User: The target is a DUF4625 domain-containing protein from a Chitinophagaceae bacterium, and the starting design is a 71-residue minibinder.

Target sequence: MRRYLLIATALILVVACGKDKLATKPSIKLKSTSGSFIPSGGGFSAELEFADKEGDISNTLFIQKIRTNKKVVPTIRDTFSLEVAEFNRTSRGNIRINLSYQNHLVSAINPPNLGGNPPVYEDDSLIIRFVLRDLGGNVSDTVSTSAIVVSRN

Starting design: GKIYLRLPDFEEGYTILVIYDEDNRRFYYVDDDGNIREMDEEMKELVRRILRENIKIFGDELLEEILELMQ

A model of the two together, with the target as the first chain:
């Protein structure tokens, strides 16, 4: 039994409180990531905790990839969305995101040759930002990862 | 150089690849056949709507600058 259920019983009397109006927009928090350095062929995962006053069947998670490579900047903004299924929920949950090396993490460009013997190529660098939108169209604040380096060697 | 943006239309559920050529100050997109096309005014209006929606969701300064250049 969650500790919030005991507090939620007391909060039923507080539902008419202005605090309930302040919680109308969903919230998300970056709980963990699999790491900030992705070896060749490696994936990236992130876990988000969310809270939404209304348990909507279809929340949408927007994911924006911001490329921060130094020498060549490929697609500088690459944004997509995922449906987050929620059933019979009224307060909070977890979202796990898994990004693959080939489909999400590496850029579409050939990495610049930085020289050396054997040659060293520039790694991809990115930041990933998340926004959750509920069925009512309310959007969360943006949550961001630290810089992520994806090996191209 | 060129700025490449992959932007979803969150209302219609499709994605458009937008290209801004900084040197020539021209806007291009990739059509359904994969061909690069320069934007006409009708396409610019569509992309302005998409940019405004993406800016509203993420508050992105680069996208704001691109939208201003498209005016």

How does the binder sit?

Reply: Every structure and outcome here is a computed prediction, not a measurement. The binder's first strand pairs with a target strand, its Tyr4 and Arg6 making backbone hydrogen bonds to target Ile76, Arg77 and Thr79. The binder's Phe10, Ile57 and Phe58 gather around target Phe62, while its Asp60 forms a salt bridge with target Arg77.

User: On the binder's first helix, Ile57 touches target Phe62 and Val131; Leu17 (second strand) and Glu65 (second helix) make no lasting target contact. Does Leu17Asp+Ile57Met+Glu65Lys make a better predicted binder?

Reply: Yes, and it becomes the incumbent, the best design so far and the base for further mutations. Met57 also reaches target Val139, while Asp17 and Lys65 stay off the interface. No single mutation can take the credit.

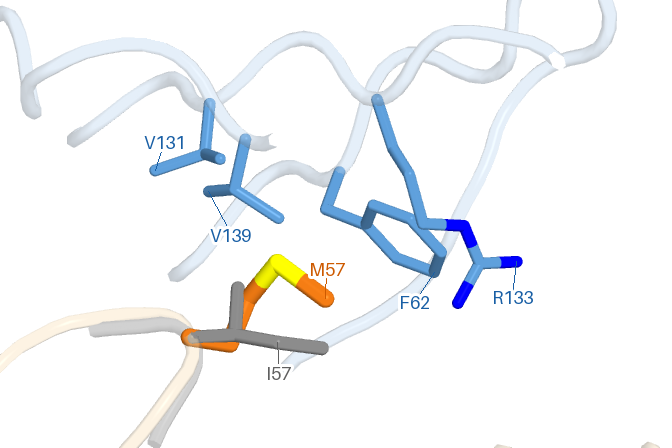
Ile57Met beside target Phe62, Val131, Arg133 and Val139, with the old side chain gray, the new one orange and target residues blue. These views use one predicted model apiece and draw its polar contacts as dashes; the text counts only contacts that most of the models share.

User: Pro8, in the first strand, rests on target Thr79, and loop residue Glu11 has no stable partner on the target. Does predicted binding get worse or better with Pro8Gly+Glu11Asn?

Reply: Better, most likely, so this is the new incumbent. Gly8 hydrogen-bonds through its backbone to target Thr79, binder Phe10 gains target Thr79 and Phe80, and Asn11 stays clear. Proline lacks a backbone NH, so replacing it plausibly extends the strand pairing, though the two mutations are not separated.

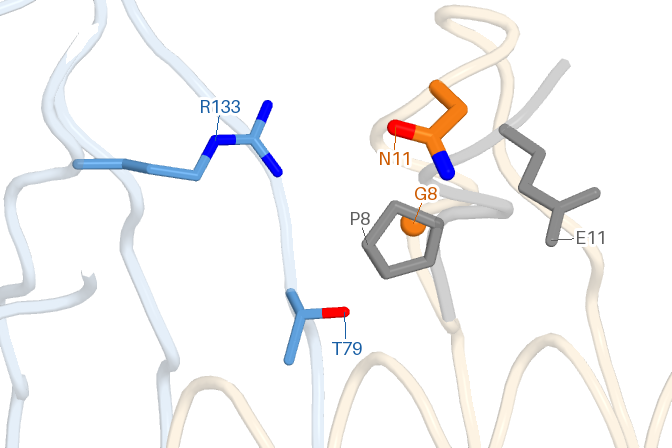
Pro8Gly+Glu11Asn with target Thr79 and Arg133.

User: Met57 now touches target Phe62, Val131, Arg133 and Val139. Tell me whether Met57Ile improves predicted affinity.

Reply: Yes, it improves, and this design takes over as incumbent. Ile57 touches only target Phe62 and Val131, and binder Glu53 gains a salt bridge to target Arg133. The shorter side chain may leave that arginine room to pair, which also casts doubt on methionine's part in the earlier gain.

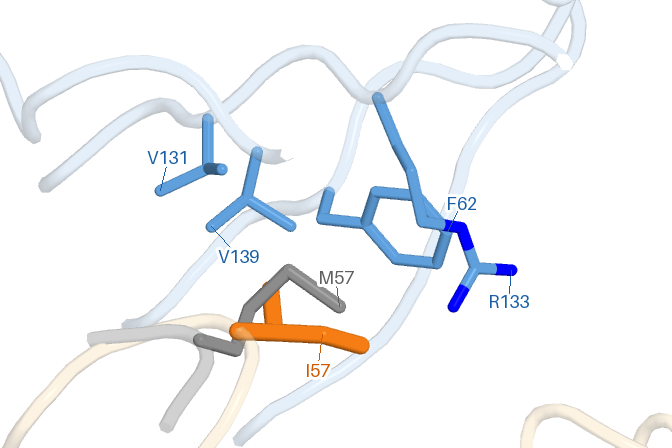
Met57Ile with target Phe62, Val131, Arg133 and Val139.

User: Arg6 pairs its backbone with target Arg77 and Thr79 and lies against Asp78. Does Arg6Tyr make a better predicted binder?

Reply: No, a worse one, so the incumbent stays. Tyr6 keeps those contacts, but binder Glu53 loses its salt bridge and binder Leu63 leaves target Arg77. Nothing at position 6 itself explains the drop.

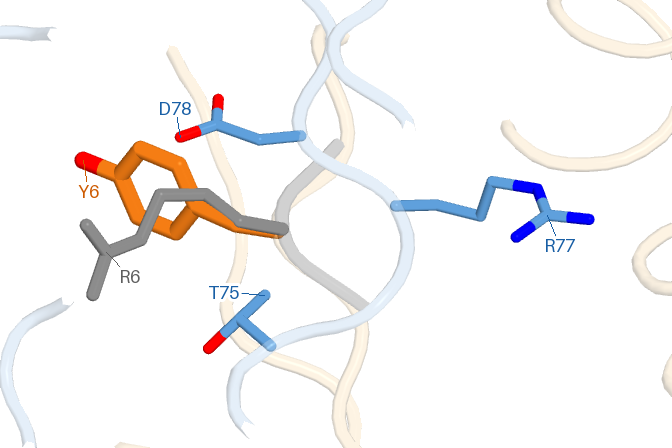
Arg6Tyr with target Thr75, Arg77 and Asp78.

User: Phe10, in a loop, covers target Phe62, Thr79, Phe80 and Ser81. Is modelled binding worse or better with Phe10Val?

Reply: Worse, most likely. Of those four, Val10 keeps only Phe62. It adds a backbone hydrogen bond to target Arg133, but Glu53's salt bridge goes. A small branched side chain probably cannot span the surface that the ring covers.

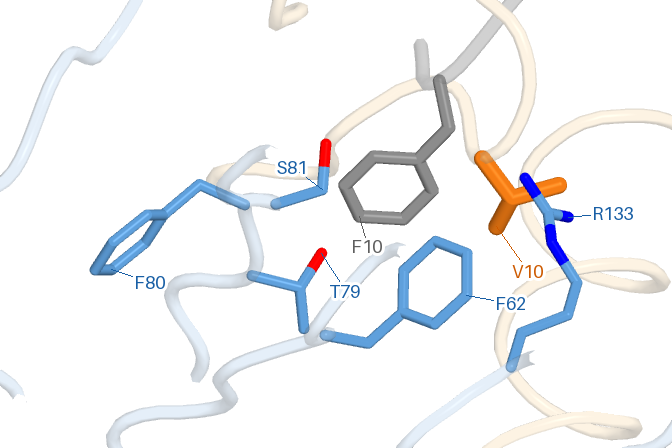
Phe10Val with target Phe62, Thr79, Phe80, Ser81 and Arg133.

User: Leu5, in the first strand, leans on target Arg77. I'd like to know whether Leu5Tyr improves predicted affinity.

Reply: No, it drops sharply. Tyr5 still leans on that arginine, so the contacts offer no explanation. The bulkier ring may fit poorly between the binder's core and the target.

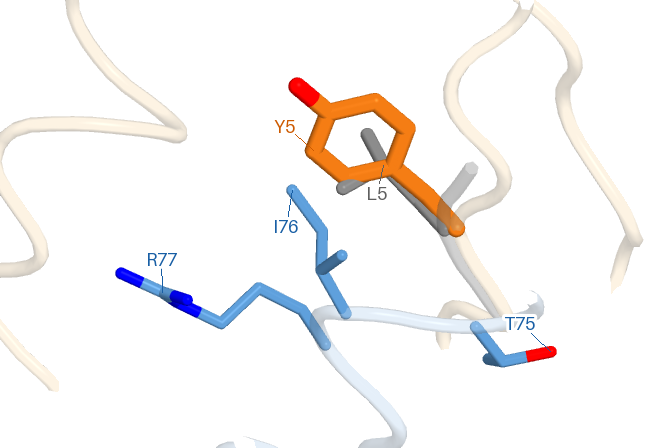
Leu5Tyr with target Thr75, Ile76 and Arg77.

User: Back to Arg6, paired with the target strand beside its Asp78. Does Arg6His make a better predicted binder?

Reply: No, it's about the same, and the incumbent keeps arginine. His6 preserves the contacts, while the backbones of binder Phe58 and Gly59 gain hydrogen bonds to target Thr142 and Arg129, respectively. A full positive charge seems unnecessary here.

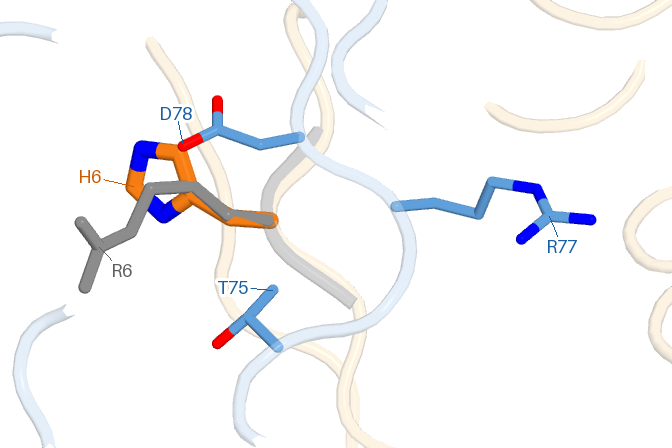
Arg6His with target Thr75, Arg77 and Asp78.

User: Phe58, on the first helix, nestles among target Phe62, Ile63, Gln64, Thr79 and Val131, its backbone bonded to Arg129. Does predicted binding get worse or better with Phe58Ile?

Reply: Much worse, most likely. The binder shifts position, and Ile58 has no lasting hold on the target. Being hydrophobic is apparently insufficient; the site seems to need the broad, flat ring.

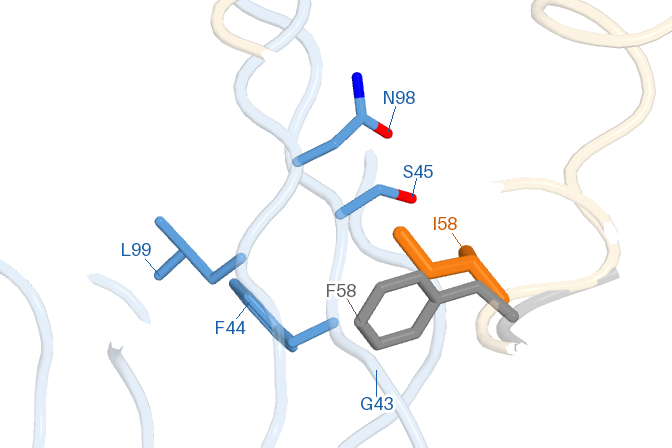
Phe58Ile, with the earlier binder superposed on this design's pose, and target Gly43, Phe44, Ser45, Asn98 and Leu99.

User: Arg6 pairs with the target strand, its neighbor Leu7 grazes target Thr79, and Ile57 touches target Phe62 and Val131. Tell me whether Arg6Tyr+Leu7Ser+Ile57Tyr improves computed affinity.

Reply: No, it falls steeply. Ser7 takes over the backbone bonds from position 6, and Gly8 loses a bond to target Thr79, suggesting that the strand slips. Tyr57 trades target Val131 for Arg133 and Val139, and Glu53's salt bridge disappears. Arg6Tyr is unfavorable alone, but the others' shares are unknown.

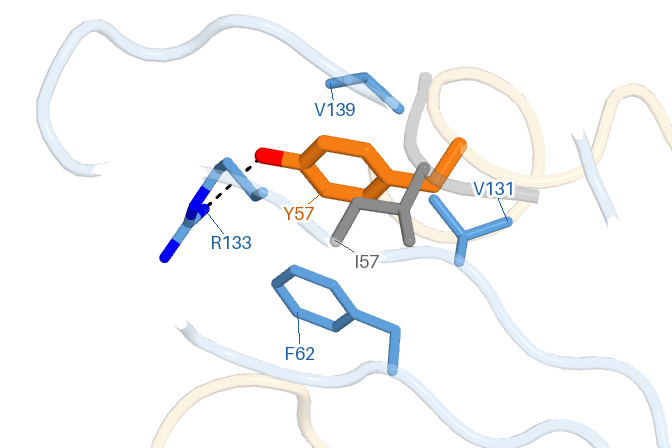
Ile57Tyr with target Phe62, Val131, Arg133 and Val139.

User: Arg6 lies against target Asp78, while loop residue Asp60 hydrogen-bonds to target Gln64 and salt-bridges Arg77. Does Arg6Lys+Asp60Asn make a better predicted binder?

Reply: No, a far worse one. Lys6 keeps arginine's contacts, but Asn60 only brushes its partners, and binder Leu5 and Leu63 both leave target Arg77. The lost negative charge is the likelier cause, since it may hold that arginine against the leucines, though neither mutation is isolated.

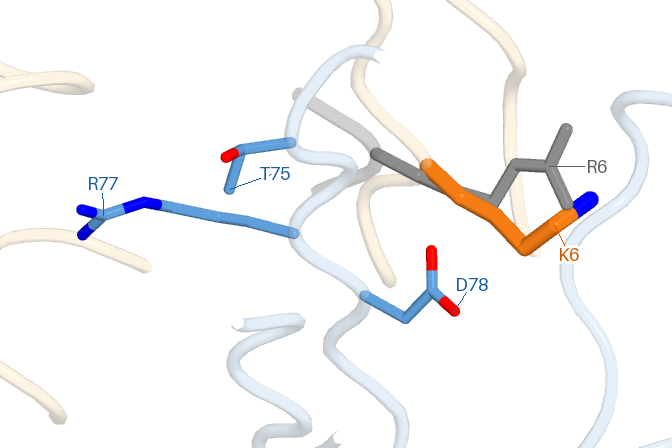
Arg6Lys with target Thr75, Arg77 and Asp78.

User: Arg6 and Gly8 bond to the target strand, and Glu53, on the first helix, pairs with target Arg133. Is modelled binding worse or better with Arg6Met+Gly8Gln+Glu53Ala?

Reply: Worse, most likely. The strand pairing survives, and Gln8 adds contacts with target Phe80 and Ser81. However, binder Phe10 loses that serine, and Ala53 cannot form the salt bridge. These losses may outweigh the additions.

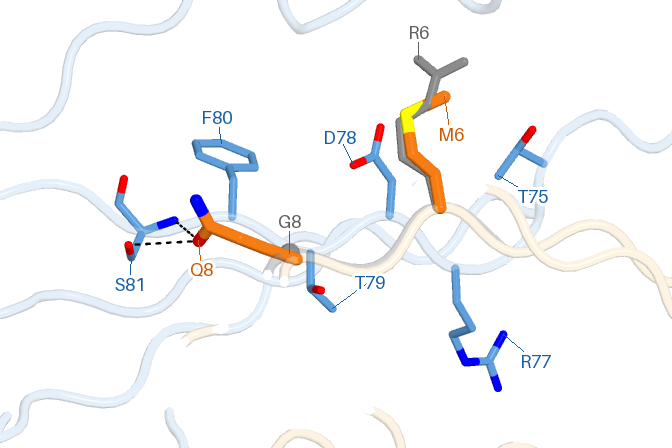
Arg6Met+Gly8Gln with target Thr75, Arg77, Asp78, Thr79, Phe80 and Ser81.

User: Tyr4 bonds through its backbone to target Ile76, Leu5 leans on target Arg77, and Phe58 sits beside target Phe62. I'd like to know whether Tyr4Gly+Leu5Gln+Phe58Asn improves predicted affinity.

Reply: No, it drops greatly, and no reliable binding arrangement emerges. Stripping hydrophobic side chains from both strand and helix probably removes too much support, though the blame cannot be divided.

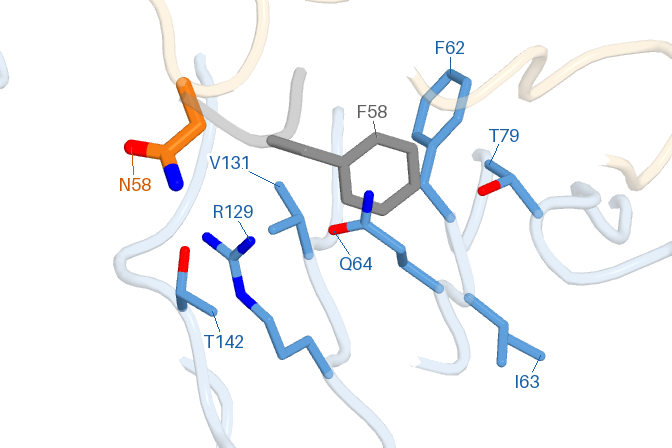
Phe58Asn with target Phe62, Ile63, Gln64, Thr79, Arg129, Val131 and Thr142.

User: Take Phe58 alone, with its ring between target Phe62, Thr79 and Val131. Does Phe58Arg make a better predicted binder?

Reply: No, a much worse one, whose placement is uncertain. Arginine is large, but it presumably cannot mimic the ring, and it would bring positive charge into a partly nonpolar site near target Arg129.

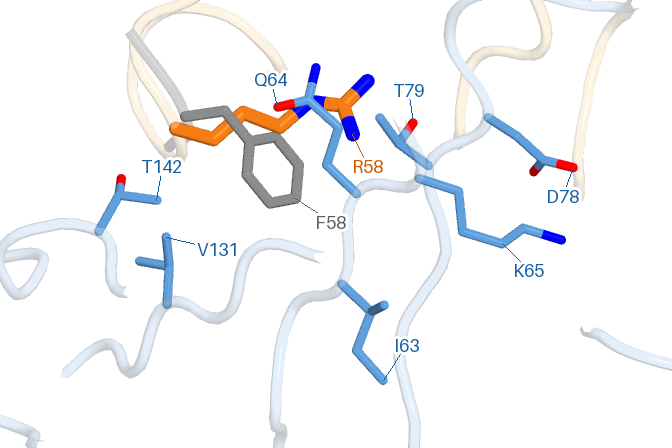
Phe58Arg, superposed on the earlier design's pose, with target Ile63, Gln64, Lys65, Asp78, Thr79, Val131 and Thr142.

User: Starting from that same ring and its contacts, does predicted binding get worse or better with Phe58Ser?

Reply: Far worse, most likely, again without a dependable pose. Serine would leave the site largely empty. Together with isoleucine and arginine, it suggests that both shape and nonpolar surface matter.

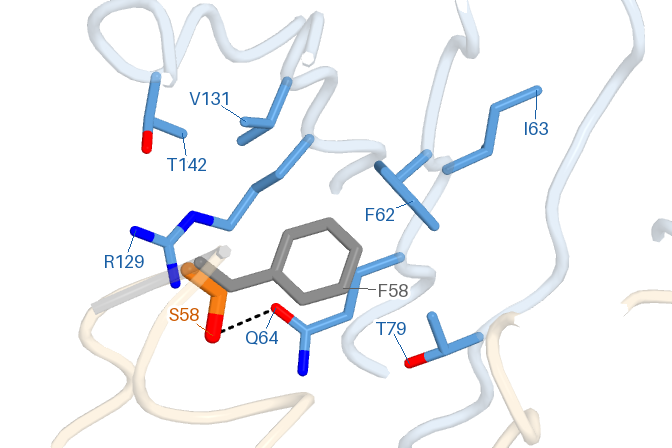
Phe58Ser with target Phe62, Ile63, Gln64, Thr79, Arg129, Val131 and Thr142.

User: Tyr4 makes a backbone bond to target Ile76, and Ile57 touches target Phe62 and Val131. Tell me whether Tyr4Lys+Ile57Val improves computed affinity.

Reply: No, it drops. Both positions keep their partners, and Lys4 adds target Thr75. Yet binder Phe10 and Asn54 stop packing against target Thr79, and Glu53's salt bridge goes. The smaller valine may loosen this cluster, but lysine could also contribute.

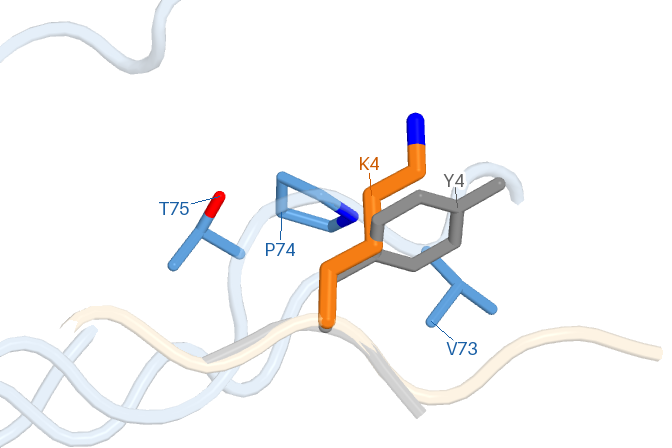
Tyr4Lys with target Val73, Pro74 and Thr75.

User: Ile57 rests on target Phe62 and Val131, and Asp60 holds target Gln64 and Arg77. Does Ile57Tyr+Asp60Trp make a better predicted binder?

Reply: No, a far worse one, which cannot be placed with confidence. Two bulky rings may crowd the interface, and tryptophan cannot replace the salt bridge.

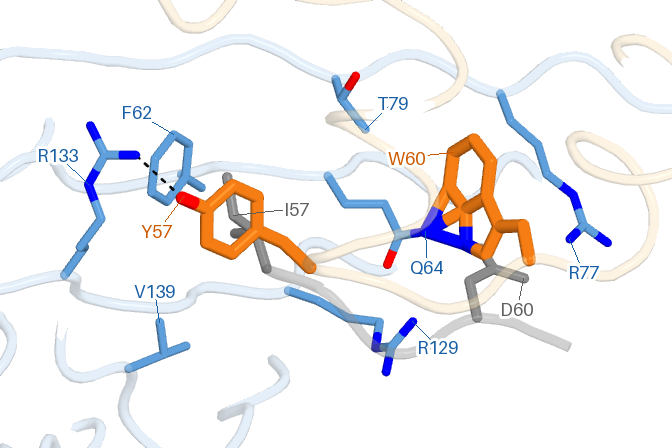
Ile57Tyr+Asp60Trp with target Phe62, Gln64, Arg77, Thr79, Arg129, Arg133 and Val139.

User: Leu5 leans on target Arg77, and Phe10 spans target Phe62, Thr79, Phe80 and Ser81. Is modelled binding worse or better with Leu5Phe+Phe10Ile?

Reply: Much worse, most likely. Phe5 adds target Ile76 and binder Arg6 salt-bridges target Asp78, but Ile10 retains only target Phe62, and Glu53's bridge is lost. The changes echo Leu5Tyr and Phe10Val, so both may hurt.

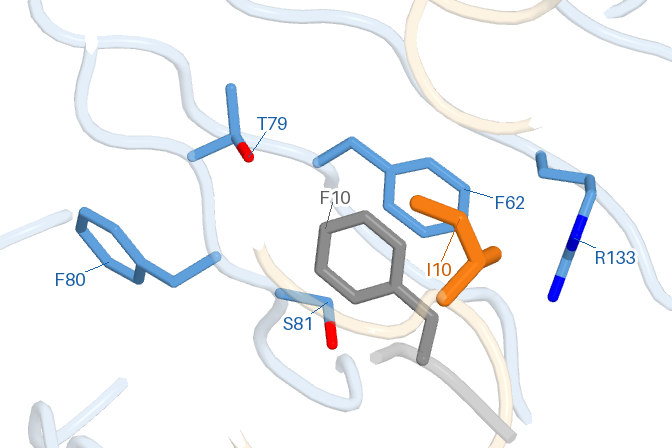
Phe10Ile with target Phe62, Thr79, Phe80, Ser81 and Arg133.

User: Which design is best overall?

Reply: The incumbent established by Met57Ile, which differs from the start by Pro8Gly+Glu11Asn+Leu17Asp+Glu65Lys. It is predicted to bind far better than the start, with a confidently modelled interface.

Final design: GKIYLRLGDFNEGYTIDVIYDEDNRRFYYVDDDGNIREMDEEMKELVRRILRENIKIFGDELLEKILELMQ

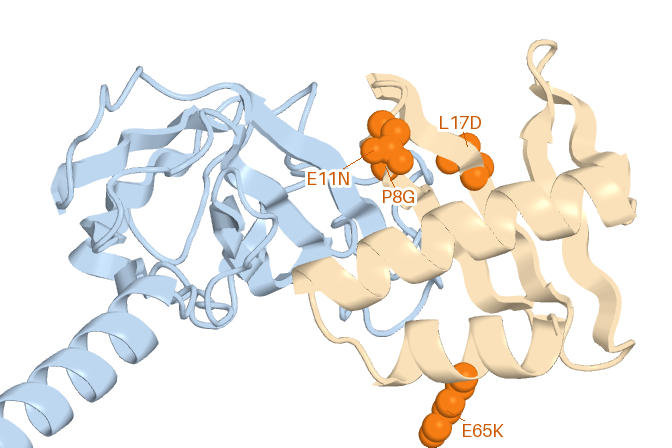
The whole final complex, with the target pale blue, the binder pale orange and side chains that differ from the start as orange spheres.

User: What does this target want from a binder?

Reply: The predictions favor a strand whose backbone pairs with target Ile76, Arg77 and Thr79, with glycine at binder position 8 in place of the starting proline. Along that strand, they prefer leucine to tyrosine at 5, and arginine or histidine to tyrosine at 6.

Around target Phe62, they favor phenylalanine at binder positions 58 and 10, with isoleucine between them at 57. Acidic side chains complete the interface: binder Asp60 facing target Arg77, and binder Glu53 facing target Arg133, although neither is mutated alone.

The predictions argue most clearly against replacing Phe58, and also against shrinking Phe10, adding bulk at 5 or removing those acidic partners. Extra contacts elsewhere do not appear to make up for such changes.